Student: The target is an anaerobic regulatory protein from Eubacteriales, a transcriptional regulator of the CRP/FNR family. Its sequence is: MYQKELQKDFQELLPFWKSISSHSQETLINHSEPVTFPPGTAMHAGGEECSGLFLVLEGRVRAYIVTEQGKEITLFRLLSRDICIFSASCIMKNISFDVFVSAETEVKAIRIPAQCYNEITDSELAVAKYTNELLSSRMSDVMWVLEEIVFTSFDKRLAHFLLEEGELEESDVLTITHEQIANHLGSAREVVSRMLRYFANEGFVKAERGSIRLLDKEGLEAI

The starting binder is a nanobody, numbered sequentially along its chain: QVQLVESGGGLVQAGGSLRLSCAASGSIASYNPMGWYRQAPGKQRELVAAIRRLGIRIYADSVKGRFTISRDNAKNTVYLQMNSLKPGDTAVYYCNLGLYEGFKRVSYWGQGTQVTVSS

Folding the sequences together gives this model.
């Protein structure tokens, strides 16, 4: 049924696939499942039990945190070929934090149950090494975000976000709302709106009905 | 350890084009900055182009409008499209990756690929 497709996907996406035993390969195939998430739906809520690892096949995934006051900030986006490990908090036995994971677009992924993954990690050195590399990569992402939050002014953070969004949408016309931008940046809608008016006055962007047009990307990069 | 593998260098006539590729090994975070530097004989290594994060590109003044940097996150690969090449572009081109290992900021370099532009 879907097991042949899982095998193709695992072979393509998991660098350790050919380095582990056929028993371990079968265990991953037999316990894993394809999943689909509609746009705007939760893939993992902070504080929930282990949902498992998600291997993203298609779509855009948002990993974010939420304060007690309900304010959000995006840590990073995960795209095709990325693996979300934050939805499997029980794998990180010495580190626990509440990260929310949601689908920004329709997401097609493979869910690997955390218990299955842990068992394979315990028996396969190649998987343990891969898991360490994956965690190190996510730590690097978090460190880049932290550096930007601490040392980069809000106008620069907004400019960087708009440029990134243009690449993700493959367009100079962004269909993202001011409230969505504020949620990504850990800010308020009013603050974002005020800064976008300033950017428009400087000629960097143009407000359009329901969208933001990037006019001067070089100017945005220089802020 | 991250390994960077450059390809696409070679000999080209002035006015021609080349495309350099640099593939990173392993599970590299797609948000780590990558870029290209070059070094001509007897000169210091200089930045050519960098993509710090998706959508944020930096170019040396000498290559603006002629070179384009791009990144394929799915392949952990950065590309440098070099058009309208001049003899002054002759150099060894090095790929660079910046990342955090724990709390320490580190750089990795490729072995370099030769680009030679004949007049």
């Amino acid at each position: 049924m879907y097991q042949k497709e899982l095998q193709k996907d695992f072979q393509e996406l998991l660098p350790f696939w050919k380095s582990i035993s056929s028993h371990s390969q079968e265990t991953l195939i037999n316990h894993s499942e394809p999943v689909t998430f509609p746009p705007g739906t939760a893939m993992h809520a902070g504080g929930e039990e282990c949902s498992g690892l998600f291997l993203v096949l298609e779509g855009r995934v948002r990993a974010y945190i939420v304060t007690e006051q309900g304010k959000e900030i995006t840590l990073f986006r995960l795209l095709s070929r990325d693996i979300c490990i934050f939805s499997a908090s029980c794998i990180m036995k010495n580190i626990s934090f509440d990260v929310f994971v949601s689908a920004e677009t329709e997401v097609k992924a493979i869910r690997i149950p955390a218990q299955c993954y842990n068992e394979i990690t315990d028996s396969e050195l190649a998987v343990a090494k891969y898991t360490n590399e994956l965690l190190s990569s996510r730590m690097s992402d978090v460190m880049w975000v932290l550096e930007e939050i601490v040392f980069t002014s809000f106008d620069k953070r907004l400019a960087h976000f708009l440029l990134e969004e243009g690449e993700l949408e493959e367009s100079d016309v962004l269909t993202i709302t001011h409230e969505q931008i504020a949620n990504h940046l850990g800010s308020a809608r009013e603050v974002v709106s005020r800064m976008l008016r300033y950017f428009a006055n400087e000629g960097f962007v143009k407000a359009e009905r329901g969208s933001i047009r990037l006019l001067d990307k070089e100017g945005l990069e220089a802020i | 350890q991250v390994q960077l593998v450059e390809s696409g260098g070679g000999l080209v006539q002035a006015g021609g084009s080349l495309r350099l590729s640099c593939a990173a090994s392993g599970s590299i975070a797609s948000y780590n900055p990558m870029g290209w530097y070059r070094q001509a004989p007897g000169k210091q290594r200089e930045l050519v182009a960098a993509i710090r994060r998706l959508g944020i590109r930096i170019y040396a003044d000498s290559v603006k409008g002629r070179f384009t940097i791009s990144r394929d996150n799915a392949k952990n690969t950065v590309y440098l499209q070099m058009n309208s090449l001049k003899p002054g572009d002759t150099a060894v081109y090095y790929c660079n990756l910046g990342l955090y290992e724990g709390f320490k900021r580190v750089s990795y370099w490729g072995q370099g690929t030769q680009v030679t532009v004949s007049s």

Where does it sit?

Tutor: On a mostly helical surface, where the target's M143 and W144 offer nonpolar packing and its E147, E164 and E167 carry negative charge. Every structure and outcome here comes from a prediction model, with no binding measured. The starting design is our first reference, the design a trial has to beat.

Student: What is your verdict on A29→T + Y100→L: a help, a hindrance, or neither?

Tutor: A large predicted hindrance, with no reliable pose. In the reference, A29 in CDR1 rests on target S137, while Y100 in CDR3 lies against target S140, M143 and W144 and hydrogen-bonds to E147. Leucine lacks that broad ring, a plausible cost, though either mutation could be responsible.

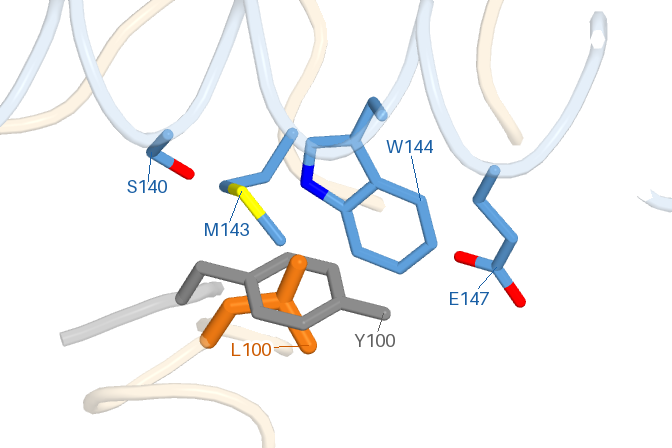
Y100→L is overlaid on the reference pose, with the old side chain gray, the new one orange, and target S140, M143, W144 and E147 blue. Only one of the repeated predictions is pictured each time, with dashes for its possible hydrogen bonds; the text counts only contacts that most of the models share.

Student: Would P33→R + R105→L count as affinity-maturing?

Tutor: No, predicted affinity erodes sharply, and no placement is trustworthy. P33 in CDR1 and R105 in CDR3 normally both touch target W144, and R105 forms a salt bridge with target E147, which leucine cannot do.

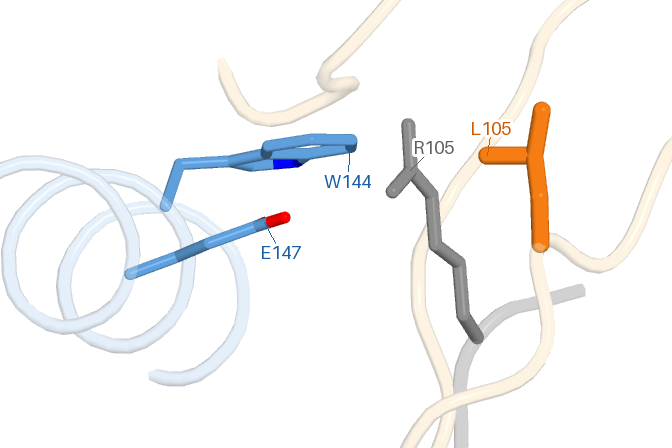
R105→L is overlaid on the reference pose beside target W144 and E147.

Student: Is R52→G + R57→W + G98→K an upgrade or a downgrade?

Tutor: A steep predicted downgrade, without a dependable pose. In the reference's CDR2, R52 grazes target H160 and R57 pairs with target E167. G98 in CDR3 sits just beside target W144, where a long, charged lysine may fit poorly.

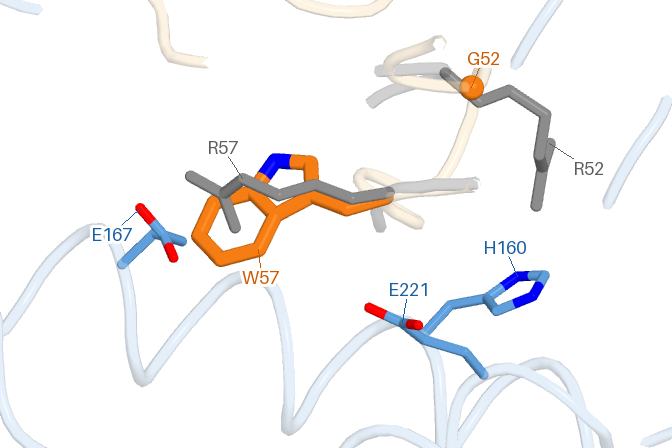
R57→W and R52→G are overlaid on the reference pose near target H160, E167 and E221.

Student: Does L54→G + I56→V + R57→Y help or hinder?

Tutor: It is expected to hinder greatly, and no clear pose emerges. The reference's L54 leans on target E167 and L168, and its I56 on target H160 and L163. Shrinking both while replacing R57 may remove too much of CDR2's contact surface.

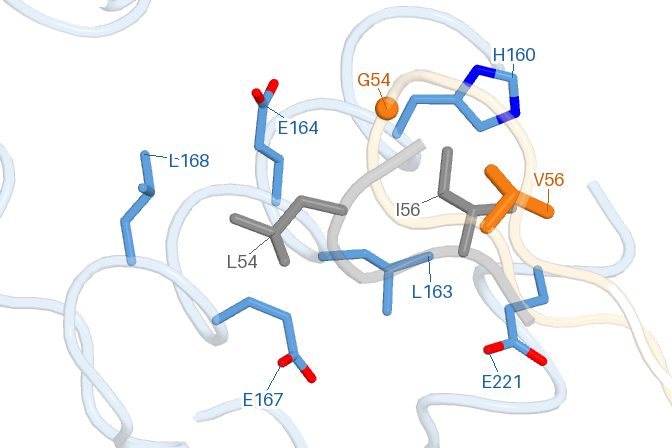
L54→G and I56→V are overlaid on the reference pose near target H160, L163, E167 and L168.

Student: Would S27→W + R52→Y + I56→Q mature affinity?

Tutor: No, modelled affinity falls a long way, and the placement is uncertain. S27 in CDR1 originally skims target P15, Y130, E133 and S137. Tryptophan might crowd that spot, and polar glutamine at binder position 56 may suit target L163 poorly.

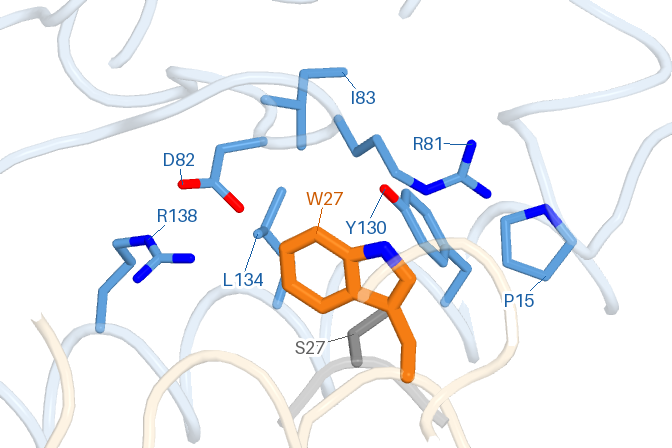
S27→W is shown with target residues including P15, Y130, L134 and R138.

Student: Upgrade or downgrade for P33→E + R52→L + R57→K?

Tutor: A predicted downgrade. E33 still meets target W144, and L52 now packs against target H160. K57 only brushes target E167, losing arginine's salt bridge there and its backbone hydrogen bond to target E221. Elsewhere, binder N32 gains a hydrogen bond to target D141, and binder L54 reaches target L79. These mixed changes leave the cause unclear.

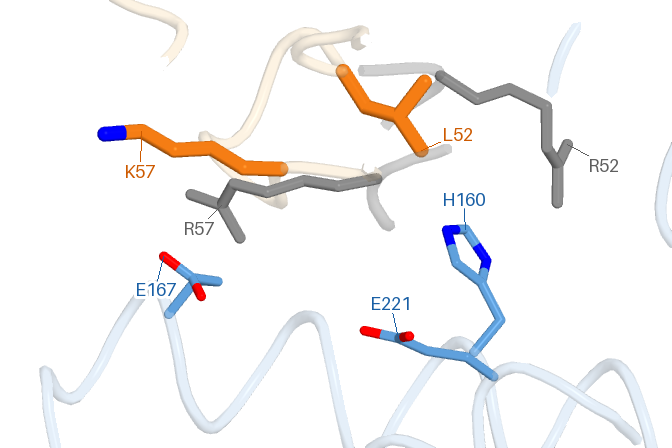
R57→K and R52→L are shown with target H160, E167 and E221.

Student: And your verdict on S27→K + R105→F?

Tutor: A major hindrance in the prediction, with no settled pose. Lysine adds charge at a marginal contact. Phenylalanine might cover target W144, but cannot replace R105's pairing with target E147.

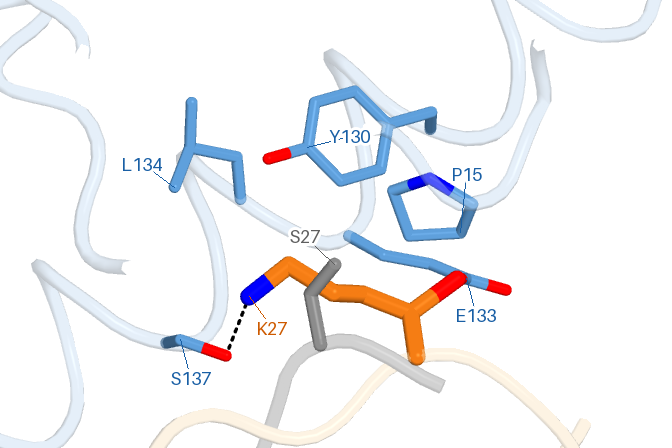
S27→K is shown with target P15, Y130, E133, L134 and S137.

Student: Is G98→Y + L99→S + R105→L affinity-maturing?

Tutor: No, computed affinity drops heavily, and the binder has no credible placement. All three original residues lie by target W144, G98 and L99 only loosely. Reshaping that patch while removing R105's charge may be too disruptive.

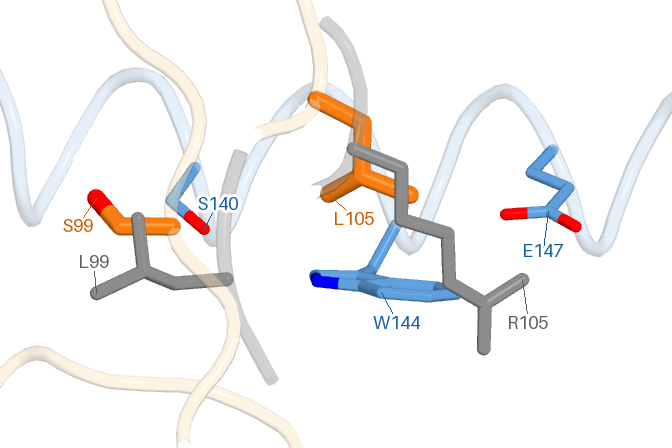
R105→L and L99→S are shown with target S140, W144 and E147.

Student: Is N32→R + R57→K a step up or down?

Tutor: Far down, as modelled, with the pose unresolved. The reference's N32 in CDR1 hydrogen-bonds to target S140 and W144. Arginine may be too long there, though its effect cannot be separated from that of R57→K.

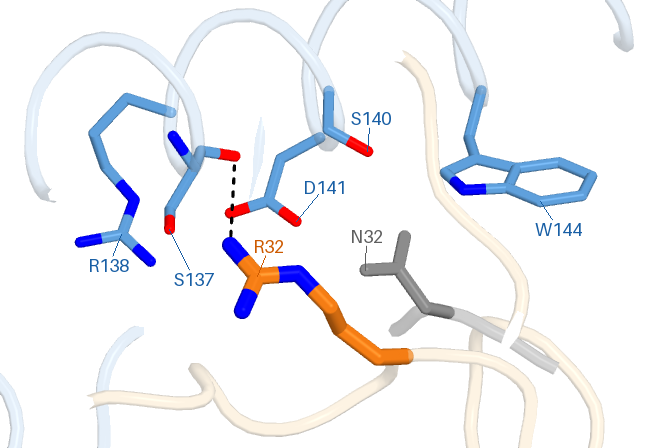
N32→R is shown with target S137, R138, S140, D141 and W144.

Student: Help, hindrance or neither for P33→I + I56→V + Y100→R?

Tutor: A severe predicted hindrance, again without a reliable pose. Binder P33 and Y100 both contact target W144 in the reference, and trading the aromatic ring for a flexible cation may undermine that packing.

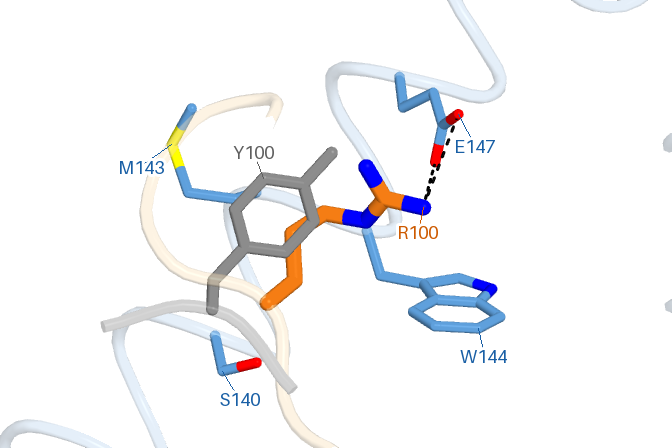
Y100→R is shown with target S140, M143, W144 and E147.

Student: Does R57→S + Y100→I mature affinity?

Tutor: No, expected affinity erodes badly, and no convincing pose appears. Serine cannot reproduce R57's salt bridge, and isoleucine probably covers target M143 and W144 less well than a ring does.

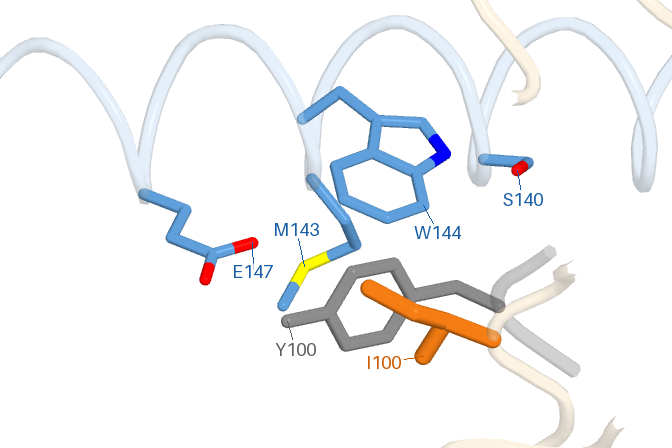
Y100→I is overlaid on the reference pose beside target S140, M143, W144 and E147.

Student: Is I28→T + G98→P + Y100→W an upgrade or a downgrade?

Tutor: A predicted upgrade, and it becomes the reference. Where I28 in CDR1 hardly reaches target S137, T28 hydrogen-bonds to it and to the target's E133 backbone, and packs against Y130 and E133. P98 presses on target W144, which glycine only grazes. W100 gives up tyrosine's hydrogen bond to target E147 but packs against it, keeping the other packing and the backbone hydrogen bond to target S140. Binder Y31 also gains contact with target L79 and hydrogen bonds to S80. A hydroxyl for polar partners and rings for W144 make chemical sense, but no single mutation can take the credit.

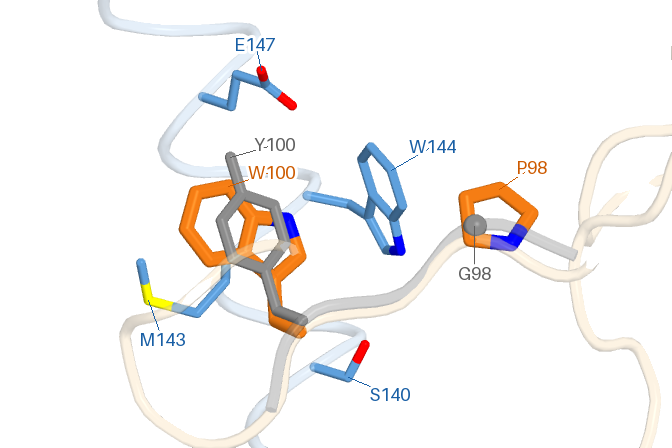
Y100→W and G98→P are shown with target S140, M143, W144 and E147.

Student: What is the verdict on N32→R + L54→T?

Tutor: A large computed hindrance, and the pose shifts. N32 has no stable contact in this reference, whereas R32 lands near target R138, suggesting repulsion. L54 rests on target R77, E164 and L168, but T54 meets H160 instead. Despite some new packing elsewhere, binder Y31 loses its hold on target S80 and D82.

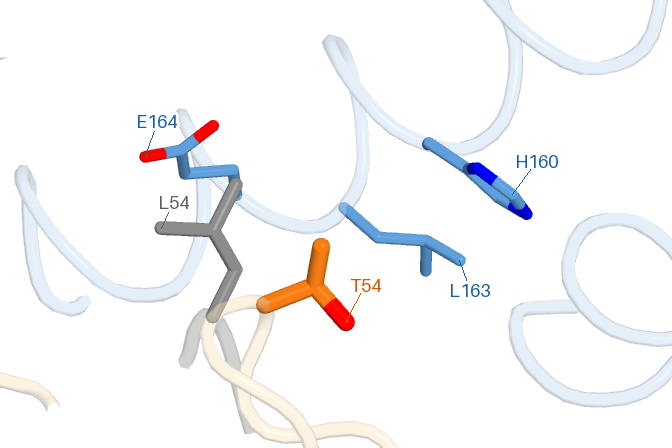
L54→T is shown near target H160, L163 and E164, with the reference overlaid on the variant's pose.

Student: Would S30→N + N32→R + L54→T be affinity-maturing?

Tutor: No, predicted affinity erodes, though less than in the previous trial. R32 merely skims target S137 and S140, and T54 keeps only target E164 of leucine's partners. S30→N, the sole difference between these trials, turns a faint contact into a hydrogen bond to the target's R81 backbone, which may soften the loss.

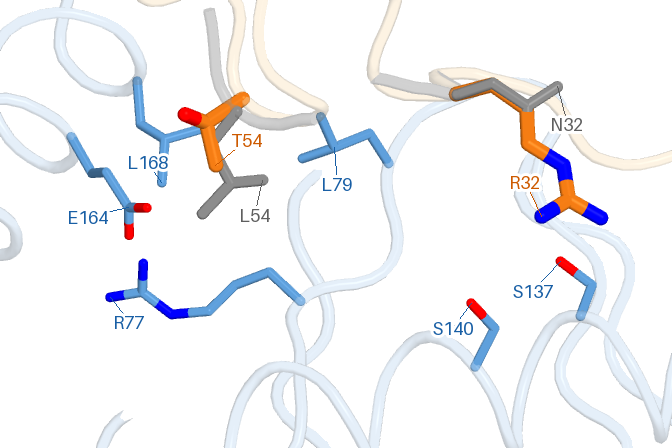
L54→T and N32→R are shown with target residues including R77, S137, S140, E164 and L168.

Student: Upgrade or downgrade for I56→V + R57→K?

Tutor: A modelled upgrade, so both mutations join the reference. V56 keeps target L163 and E164 but leaves H160. K57 loses the salt bridge to target E167 and just grazes E221. The contacts do not explain the gain. Both mutations also appear in earlier losing trials, so a combination's result need not apply to each member.

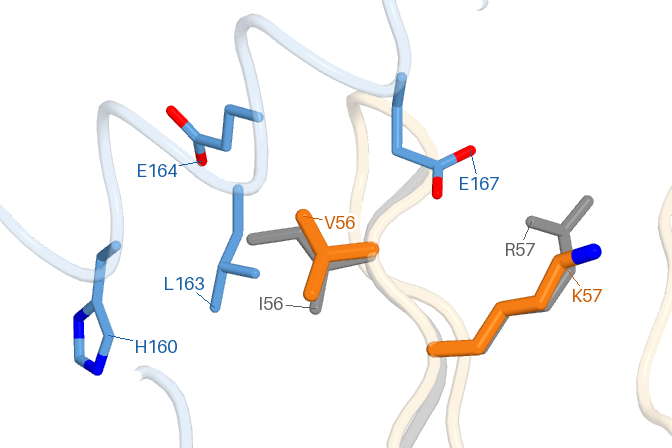
I56→V and R57→K are shown with target H160, L163, E164 and E167.

Student: Does S30→Y + R105→N help or hinder?

Tutor: It is predicted to hinder greatly. Neither new residue holds a consistent contact, so S30's light touch on target R81 and D82 goes, along with R105's hold on target W144 and E147. Binder R52 also loses its salt bridge to target E164.

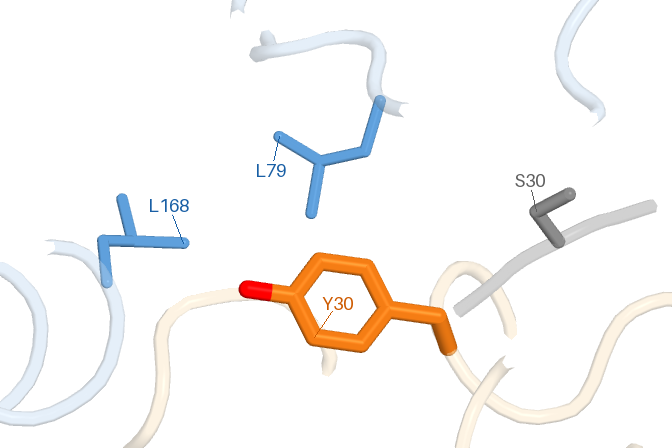
S30→Y is shown near target L79 and L168, with the reference overlaid on the variant's pose.

Student: Which design comes out best?

Tutor: The one carrying I28→T + I56→V + R57→K + G98→P + Y100→W. It is predicted to be far better than the start, with moderate confidence in its interface: QVQLVESGGGLVQAGGSLRLSCAASGSTASYNPMGWYRQAPGKQRELVAAIRRLGVKIYADSVKGRFTISRDNAKNTVYLQMNSLKPGDTAVYYCNLPLWEGFKRVSYWGQGTQVTVSS

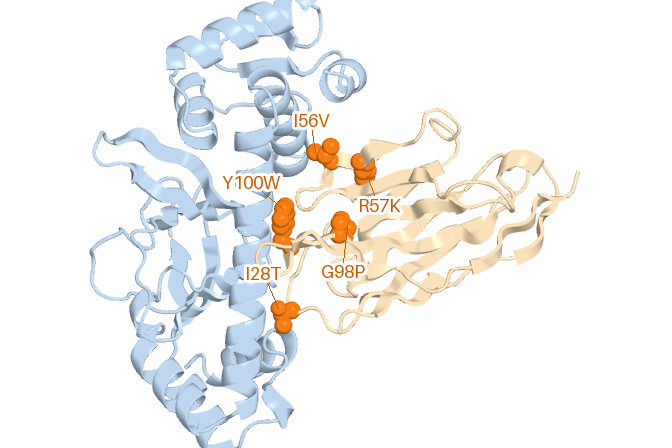
The final complex shows the target in pale blue and the binder in pale orange, with side chains that differ from the start as orange spheres.

Student: So what does this target want from a binder?

Tutor: The predictions favor rings around target M139, M143 and W144, supplied by binder P98, W100 and F103, with R105 covering target W144 and pairing with E147. In CDR1, they favor a small hydroxyl-bearing T28 by target Y130 and E133, and an aromatic Y31 by target L79, S80 and D82. In CDR2, aliphatic L54 and V56 meet target L168 and L163, while positive R52 and R53 pair with target E164 and D82. The salt bridge from binder position 57 appears dispensable.

They disfavor designs with leucine, isoleucine or arginine at binder position 100, arginine at 32, glycine or threonine at 54, or replacements for P33, R52 or R105. Those mutations always come with others, so each warning is an inference.